# Side-chain changes in a minibinder against a GNAT family acetyltransferase

The target is an acetyltransferase (GNAT) family protein from Micromonosporaceae, possibly a single domain of it: MWRVRPAGVADRGAIEGVIRDRVRWLHRRGLPGSDAVAGALAGQAGTREFPVWVLVDGAEVVGCTSLYDESPAWLWTEEERARPGLFVASTWIHPRYAGQGVGCQLAWWALDHAARAGRVCVRRATVEPALVAYYRDVQGWRIVREVRRRDRAVTALTRRAQAMPGLLIPPYAA

The starting design is a 79-residue minibinder: MSETARRLREALFSEPGDEEQAARAARALVREGRFDEALDVLEEAEREGRKEIFERVLRRLFAYKPNPVLQIFFRYRPQ

Structure prediction before any mutation:
């Protein structure tokens, strides 16, 4: 049974492992990737000020994501940010769960979670063209704009917060 | 490049690397809203073979202040 919950200190090793295994898996396939964030992101787990969450299957950490109340001001306008949203940063799924729809389930969970928290939308961003296409075509995100920063195209995406049919992950109860 | 970014670069590339000074400079850049300068210097350090100190400094920076900008840019990198 998949569940999503805040990450604790005990999850740090597993989170680091998910990220490093994912990058190793990409490299074996001749695809670019960096595990530079692995230790840094894992170190945020278990602190109240850093909203790192884990997707678990029983006791096993399957993936992680970061949920922020604030959306980046350089990517969303002041008018857009006046509408309360949830910003989803950095989502990592362990490669052994590839092809099982885990990414969609986590995205659907986030939309449902945001709705339950009184948010009107979920926002995310990526510099990766393949992820833009995947988010738009598979997960149903809407492209808001593209902004150039650090010589890269950063794509902002959003979707209405809502309950999602077919969501298998239960709501998080504090 | 700002003076703080120069100090960050000097600390990352010294022999041995100066993790404390690098962390202080990186945090100062973030407090000043100069995320792009910090990321550019940190990525240079990674590219130029200073991976160990780069990762230690990045860990200190992430633990200090939540920043989705840093997570957006380190998710996936071209070769």
């Amino acid at each position: 049974m998949w569940r999503v919950r805040p990450a604790g200190v005990a999850d740090r090793g597993a989170i680091e492992g998910v990220i490093r295994d994912r990058v190793r898996w990409l490299h074996r396939r001749g695809l670019p990737g960096s595990d530079a964030v692995a230790g840094a992101l894992a170190g945020q787990a278990g602190t109240r000020e850093f909203p790192v969450w884990v997707l678990v299957d029983g006791a096993e950490v399957v993936g992680c994501t970061s949920l922020y109340d604030e959306s980046p001001a350089w990517l969303w306008t002041e008018e857009e940010r006046a509408r309360p949203g949830l910003f989803v940063a950095s989502t990592w799924i362990h490669p052994r769960y590839a092809g099982q729809g885990v990414g969609c389930q986590l995205a659907w969970w986030a939309l449902d979670h945001a709705a339950r928290a009184g948010r009107v939308c979920v926002r995310r961003a990526t510099v990766e063209p393949a992820l833009v296409a995947y988010y738009r075509d598979v997960q149903g995100w809407r492209i808001v704009r593209e902004v150039r920063r650090r010589d890269r195209a950063v794509t902002a995406l959003t979707r209405r917060a809502q309950a999602m049919p077919g969501l298998l992950i239960p709501p998080y109860a504090a | 490049m700002s003076e703080t970014a120069r100090r960050l670069r000097e600390a990352l590339f010294s022999e041995p690397g100066d993790e404390e000074q690098a962390a202080r400079a990186a945090r100062a850049l973030v407090r000043e809203g100069r995320f792009d300068e910090a990321l550019d210097v940190l990525e240079e350090a990674e590219r130029e073979g200073r991976k160990e100190i780069f990762e230690r400094v990045l860990r200190r920076l992430f633990a200090y202040k939540p920043n989705p900008v840093l997570q957006i840019f380190f998710r996936y990198r071209p070769q």

The site has charged and nonpolar regions. Acidic residues on binder helix 3 pair with target Arg149, Arg150 and Arg152. Helix 4 lies against target Ala36, Val37, Gly39 and Ala40, while helix 5 meets the target aromatics Tyr68, Trp74 and Phe87.

All structures and binding effects here are computed, and experiments would be needed to confirm them. Each mutant is compared with the parent sequence, meaning the best design up to that point.

## Lys65Phe and Arg77Ser

Grafting Lys65Phe and Arg77Ser onto the parent sequence greatly loosens its predicted grip on the target. Both original residues sit in loops, with Lys65 grazing target Phe50 and Arg77 grazing target Pro32 to Ser34. The mutant cannot be placed reliably, and such light contacts do not explain so large a loss.

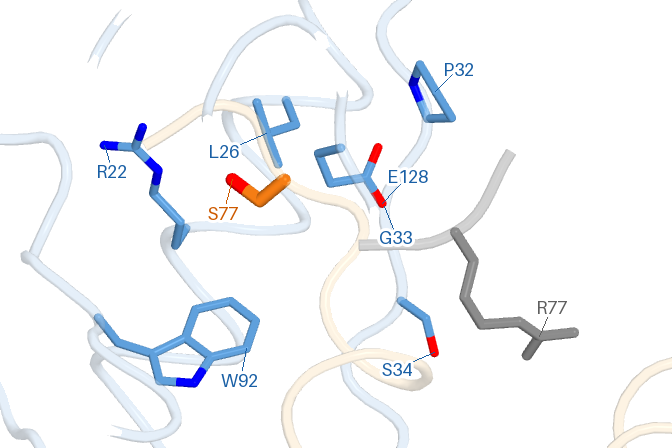
Arg77Ser laid onto the parent's pose near target Pro32, Gly33 and Ser34, with the old side chain gray, the new one orange and target residues blue. Dashes in these pictures mark polar contacts in a single prediction; the text goes by what most predictions agree on, which may be fewer bonds.

## Arg59Leu and Ala63Lys

Predicted binding by the Arg59Leu and Ala63Lys mutant trails far behind that of the parent sequence. On helix 4, Arg59 rests against target Gly39 and Ala40, and Ala63 just reaches target Phe50. No dependable pose emerges for the mutant, and either mutation could be responsible.

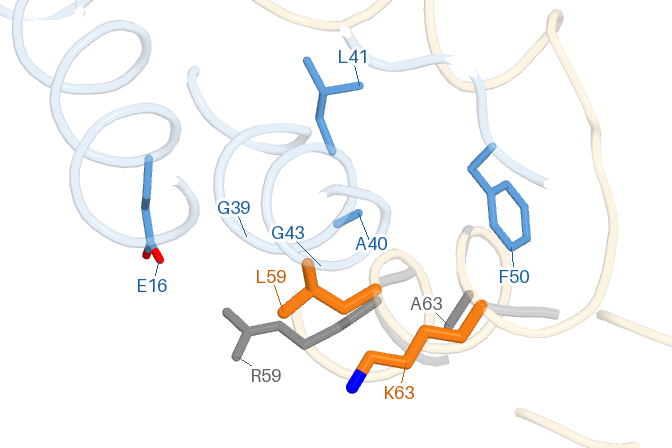
Arg59Leu and Ala63Lys laid onto the parent's pose near target Gly39, Ala40 and Phe50.

## Glu43Tyr and Phe62Gly

With Glu43Tyr and Phe62Gly, the modelled complex seems much more loosely bound. Glu43 on helix 3 forms salt bridges with target Arg150 and Arg152. Phe62 on helix 4 covers target Val37, Ala40 and Gln44, with a backbone hydrogen bond to Gln44. The mutant gives up both the charge and the ring at these positions, and glycine may destabilize the helix, any of which could explain its uncertain placement.

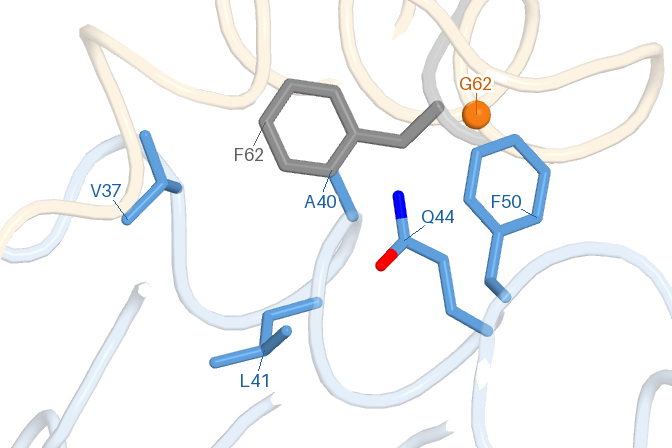
Phe62Gly beside target Val37, Ala40 and Gln44.

## Gln71Pro

The Gln71Pro mutation hurts predicted binding. Gln71 on helix 5 hydrogen-bonds to target Ser66, Tyr68 and Ser90, whereas proline holds no consistent contact. Binder Ile72 also loses its packing against target Trp74 and Phe87. Proline lacks both a polar side chain and a backbone NH, so it probably distorts the helix as well as removing those bonds.

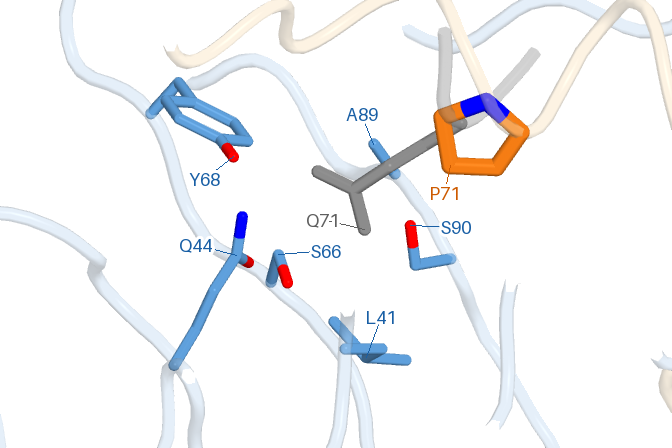
Gln71Pro beside target Ser66, Tyr68 and Ser90.

## Tyr64Met and Val69Phe

Predicted binding to the target under Tyr64Met and Val69Phe is greatly improved. Loop position 64 only brushes target Phe50 with either side chain. On helix 5, Val69 touches target Trp74, while Phe69 spreads across target Tyr68, Glu70, Ser71, Pro72 and Phe87.

The preceding binder loop also exchanges contacts: Pro66 and Pro68 lose packing, while Lys65 meets target Glu49 and Asn67 hydrogen-bonds to target Tyr68. A larger ring against an aromatic patch is a plausible source of the gain, although neither mutation is tested alone. Both are carried forward.

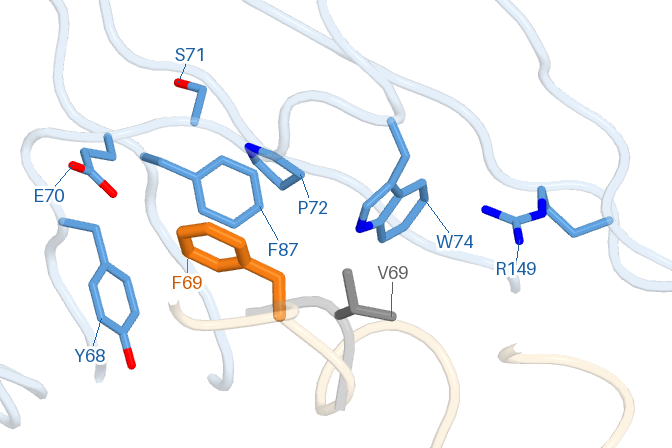
Val69Phe beside target Tyr68, Pro72, Trp74 and Phe87.

## Leu39Ser and Pro68Leu

The binder carrying Leu39Ser and Pro68Leu is predicted to underperform the parent sequence by a wide margin. Leu39 on helix 3 has no persistent contact in this parent, and Ser39 only skims target Arg150. In the loop, Leu68 loses the faint touch of Pro68 on target Trp74. The binder shifts, suggesting that one or both original residues support its shape.

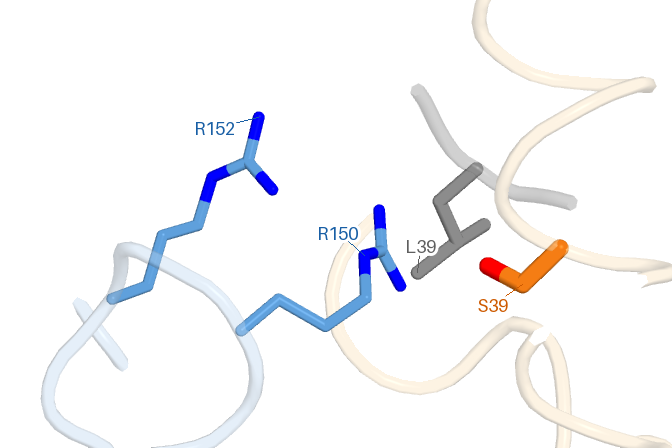
Leu39Ser beside target Arg150 and Arg152.

## Phe35Tyr and Ile72Glu

Introducing Phe35Tyr and Ile72Glu sharply weakens the binder's computed hold. Phe35 on helix 3 lies against target Trp74 and Arg149, and Ile72 on helix 5 against target Trp74, Phe87 and Ala125. In the mutant's altered pose, both replacements make only glancing contact. This largely nonpolar surface probably accommodates added polarity poorly, especially a carboxylate.

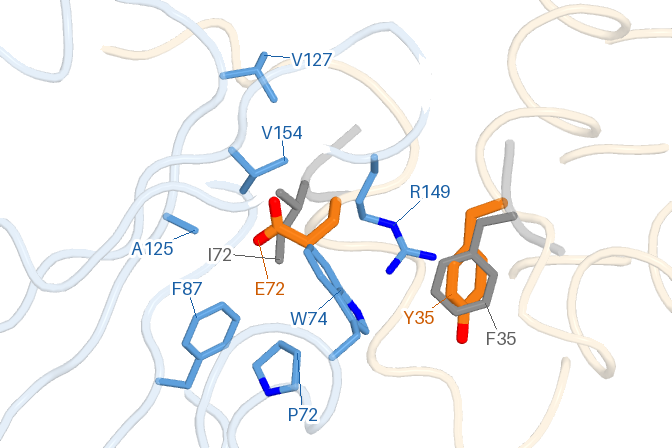
Ile72Glu and Phe35Tyr beside target Trp74, Phe87 and Arg149.

## Arg77Glu

Predicted binding by the Arg77Glu mutant surpasses that of the parent sequence. Arg77 has no stable contact in this parent, and Glu77 only grazes target Ala89, Ser90 and Leu131. These contacts do not account for the gain. The mutation is carried forward.

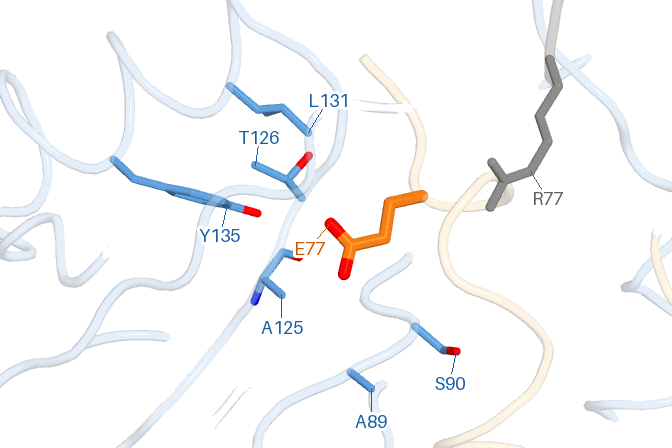
Arg77Glu near target Ala89, Ser90 and Leu131, with the old binder laid onto the new pose.

## Asp36Glu and Phe62Arg

With Asp36Glu and Phe62Arg, the computed complex appears far less tightly bound. Asp36 on helix 3 forms a salt bridge with target Arg149, and Phe62 sits against target Val37, Ala40, Leu41 and Gln44. The mutant has no well-defined pose. Glutamate keeps the negative charge, so arginine on a mostly nonpolar patch is the likelier cause, though the two effects are not separated.

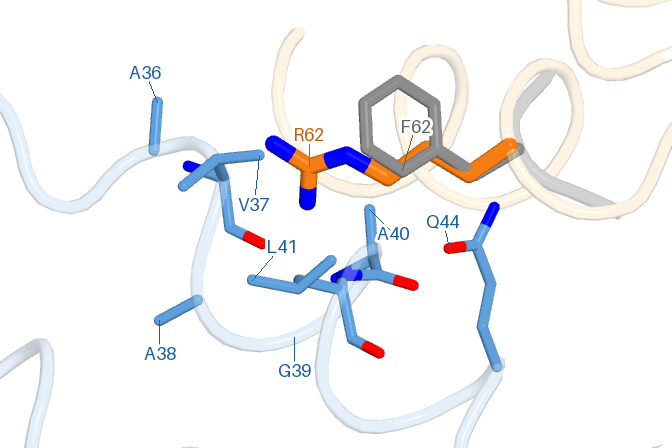
Phe62Arg laid onto the parent's pose near target Val37, Ala40 and Leu41.

## Glu55Gln and Leu70Gly

The Glu55Gln and Leu70Gly pair severely hurts predicted binding. Glu55 on helix 4 pairs with target Arg20. Leu70 on helix 5 nestles against target Tyr68, Glu70, Pro72 and Phe87, with a backbone hydrogen bond to target Trp74. Glutamine cannot form the salt bridge and glycine cannot supply the packing, and either loss may be why the mutant finds no reliable placement.

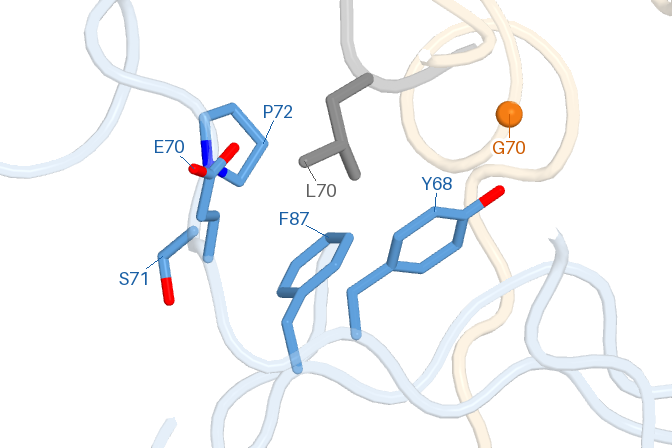
Leu70Gly laid onto the parent's pose near target Tyr68, Pro72 and Phe87.

## Leu70Ser and Gln71Ala

Modelled binding under Leu70Ser and Gln71Ala is strongly impaired. The binder moves, leaving Ser70 against target Ala89 instead of the aromatic patch. In this parent Gln71 makes a backbone hydrogen bond to target Arg149, whereas Ala71 merely brushes target Ala125 to Val127 and Val154. Binder Glu55 also loses its salt bridge to target Arg20. The smaller side chains may fail to hold helix 5 in place.

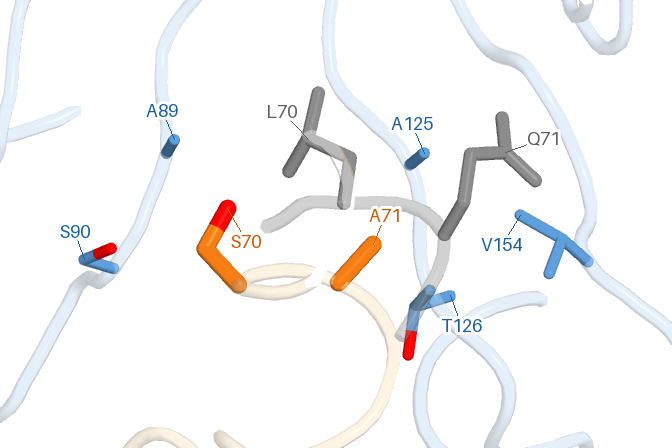
Leu70Ser and Gln71Ala near target Ala89, Ala125 and Val154, with the old binder laid onto the new pose.

## Phe62Tyr and Pro78Thr

The Phe62Tyr and Pro78Thr mutant is predicted to perform much like the parent sequence. Tyr62 keeps the packing against target Ala40 and Gln44 and the backbone hydrogen bond, but loses target Val37 and Leu41. In the terminal loop, Thr78 gives up the packing of Pro78 against target Trp92, while binder Glu77 gains a hydrogen bond to target Ser90. Keeping an aromatic ring at position 62 may be enough. Neither mutation is retained.

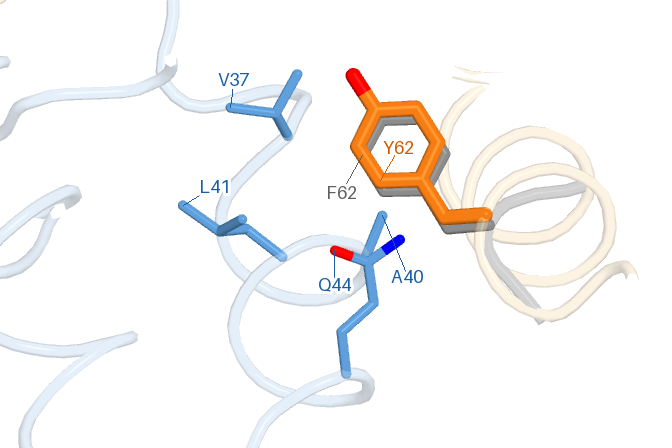
Phe62Tyr beside target Val37, Ala40, Leu41 and Gln44.

## Gln71Arg

Placing Gln71Arg in the parent sequence loosens its predicted grip. The backbone hydrogen bond to target Arg149 survives, and binder Asp36 even gains a salt bridge to target Arg150, so the contacts leave the loss unexplained. A positive charge may be unfavorable so near the target's arginines.

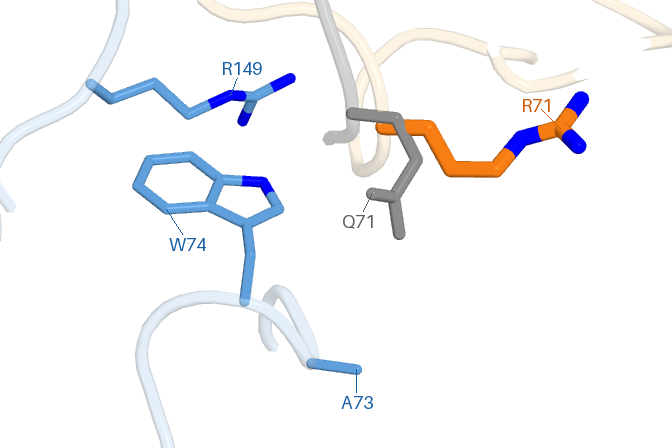
Gln71Arg beside target Ala73, Trp74 and Arg149.

## Arg59Leu

Computed binding by the Arg59Leu mutant falls far short of that of the parent sequence. Leu59 meets target Gly43 instead of Gly39 and Ala40, the pose changes, and binder Glu43 loses its salt bridge to target Arg150. Arginine's long, flexible, charged side chain probably suits this surface near target Glu16 better than branched leucine. This mutation may therefore also explain the earlier result with Ala63Lys.

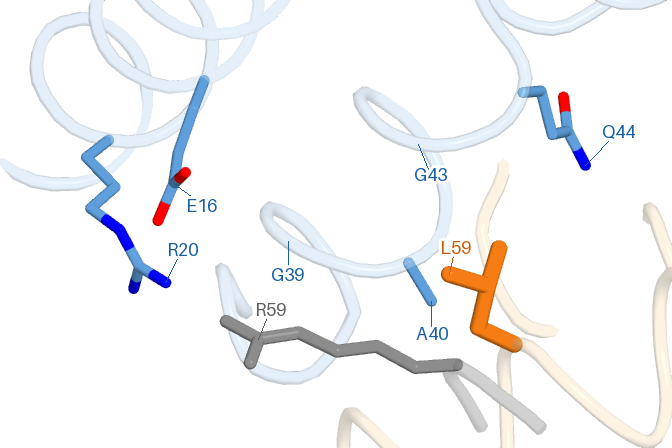
Arg59Leu beside target Glu16, Gly39, Ala40 and Gly43.

## Phe54Leu and Glu77Arg

With Phe54Leu and Glu77Arg, the modelled complex seems more tightly bound. On helix 4, Leu54 touches target Ala36 more lightly than Phe54 does. Position 77 remains peripheral, with arginine grazing target Ala89, Ser90 and Trp92. Binder Phe69, however, gains packing against target Leu41 and Ser90. Since glutamate is favored over arginine when tested alone, Leu54 may help by letting the binder settle differently, but no mutant isolates it. Both mutations are carried forward.

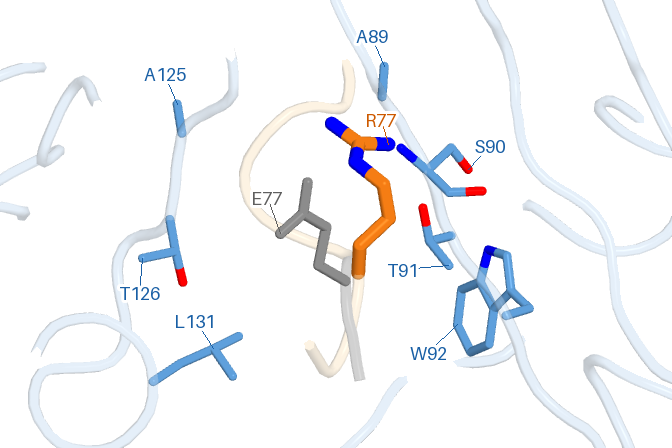
Glu77Arg beside target Ala89, Ser90 and Trp92.

## Leu70Ser and Phe73Leu

The Leu70Ser and Phe73Leu pair hurts predicted binding. Ser70 only skims the aromatic patch that Leu70 covers, and the backbone hydrogen bond to target Trp74 disappears, as does the bond from binder Asn67 to target Tyr68. Position 73 on helix 5 has no lasting contact with either side chain. The loss of leucine is the likelier cause, consistent with the other mutants at position 70.

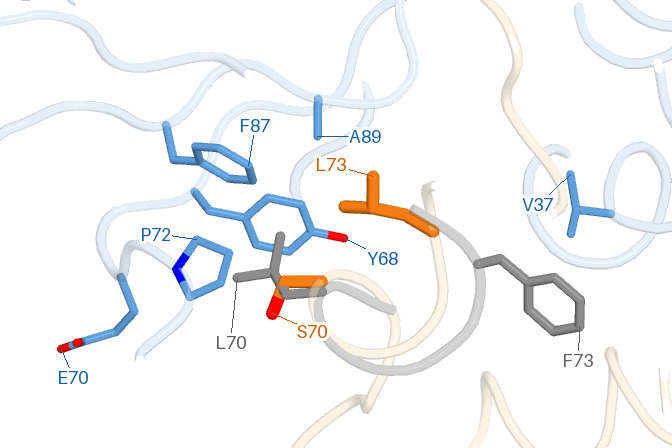
Leu70Ser and Phe73Leu near target Tyr68, Pro72 and Phe87.

## The design with Phe54Leu, Tyr64Met and Val69Phe

The best design overall has this sequence: MSETARRLREALFSEPGDEEQAARAARALVREGRFDEALDVLEEAEREGRKEILERVLRRLFAMKPNPFLQIFFRYRPQ

It carries Phe54Leu, Tyr64Met and Val69Phe, with position 77 back at its original arginine. It is predicted to bind far better than the starting design, and its interface is modelled with confidence.

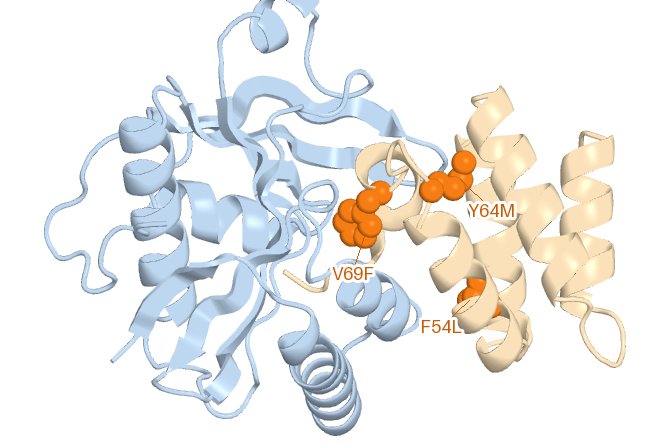
The whole final complex, with the target pale blue, the binder pale orange and the side chains that differ from the start as orange spheres.

## What this target wants from a binder

The predictions favor large nonpolar side chains on helix 5, with Phe69 against target Leu41, Tyr68 and Ser90, and Leu70 against target Tyr68, Pro72 and Phe87. On helix 4 they favor an aromatic ring at position 62 and arginine at position 59, both over the target helix around Ala40. Salt bridges flank this packing: binder Asp36, Asp40 and Glu43 engage target Arg149 and Arg150, and binder Glu55, Arg59 and Lys65 pair with target Arg20, Glu16 and Glu49, respectively.

Single mutations argue against leucine at binder position 59 and against proline or arginine in place of Gln71. With less certainty, because the mutations come in pairs, the predictions also disfavor glycine or arginine at position 62, small residues at position 70 and a negative charge at position 72.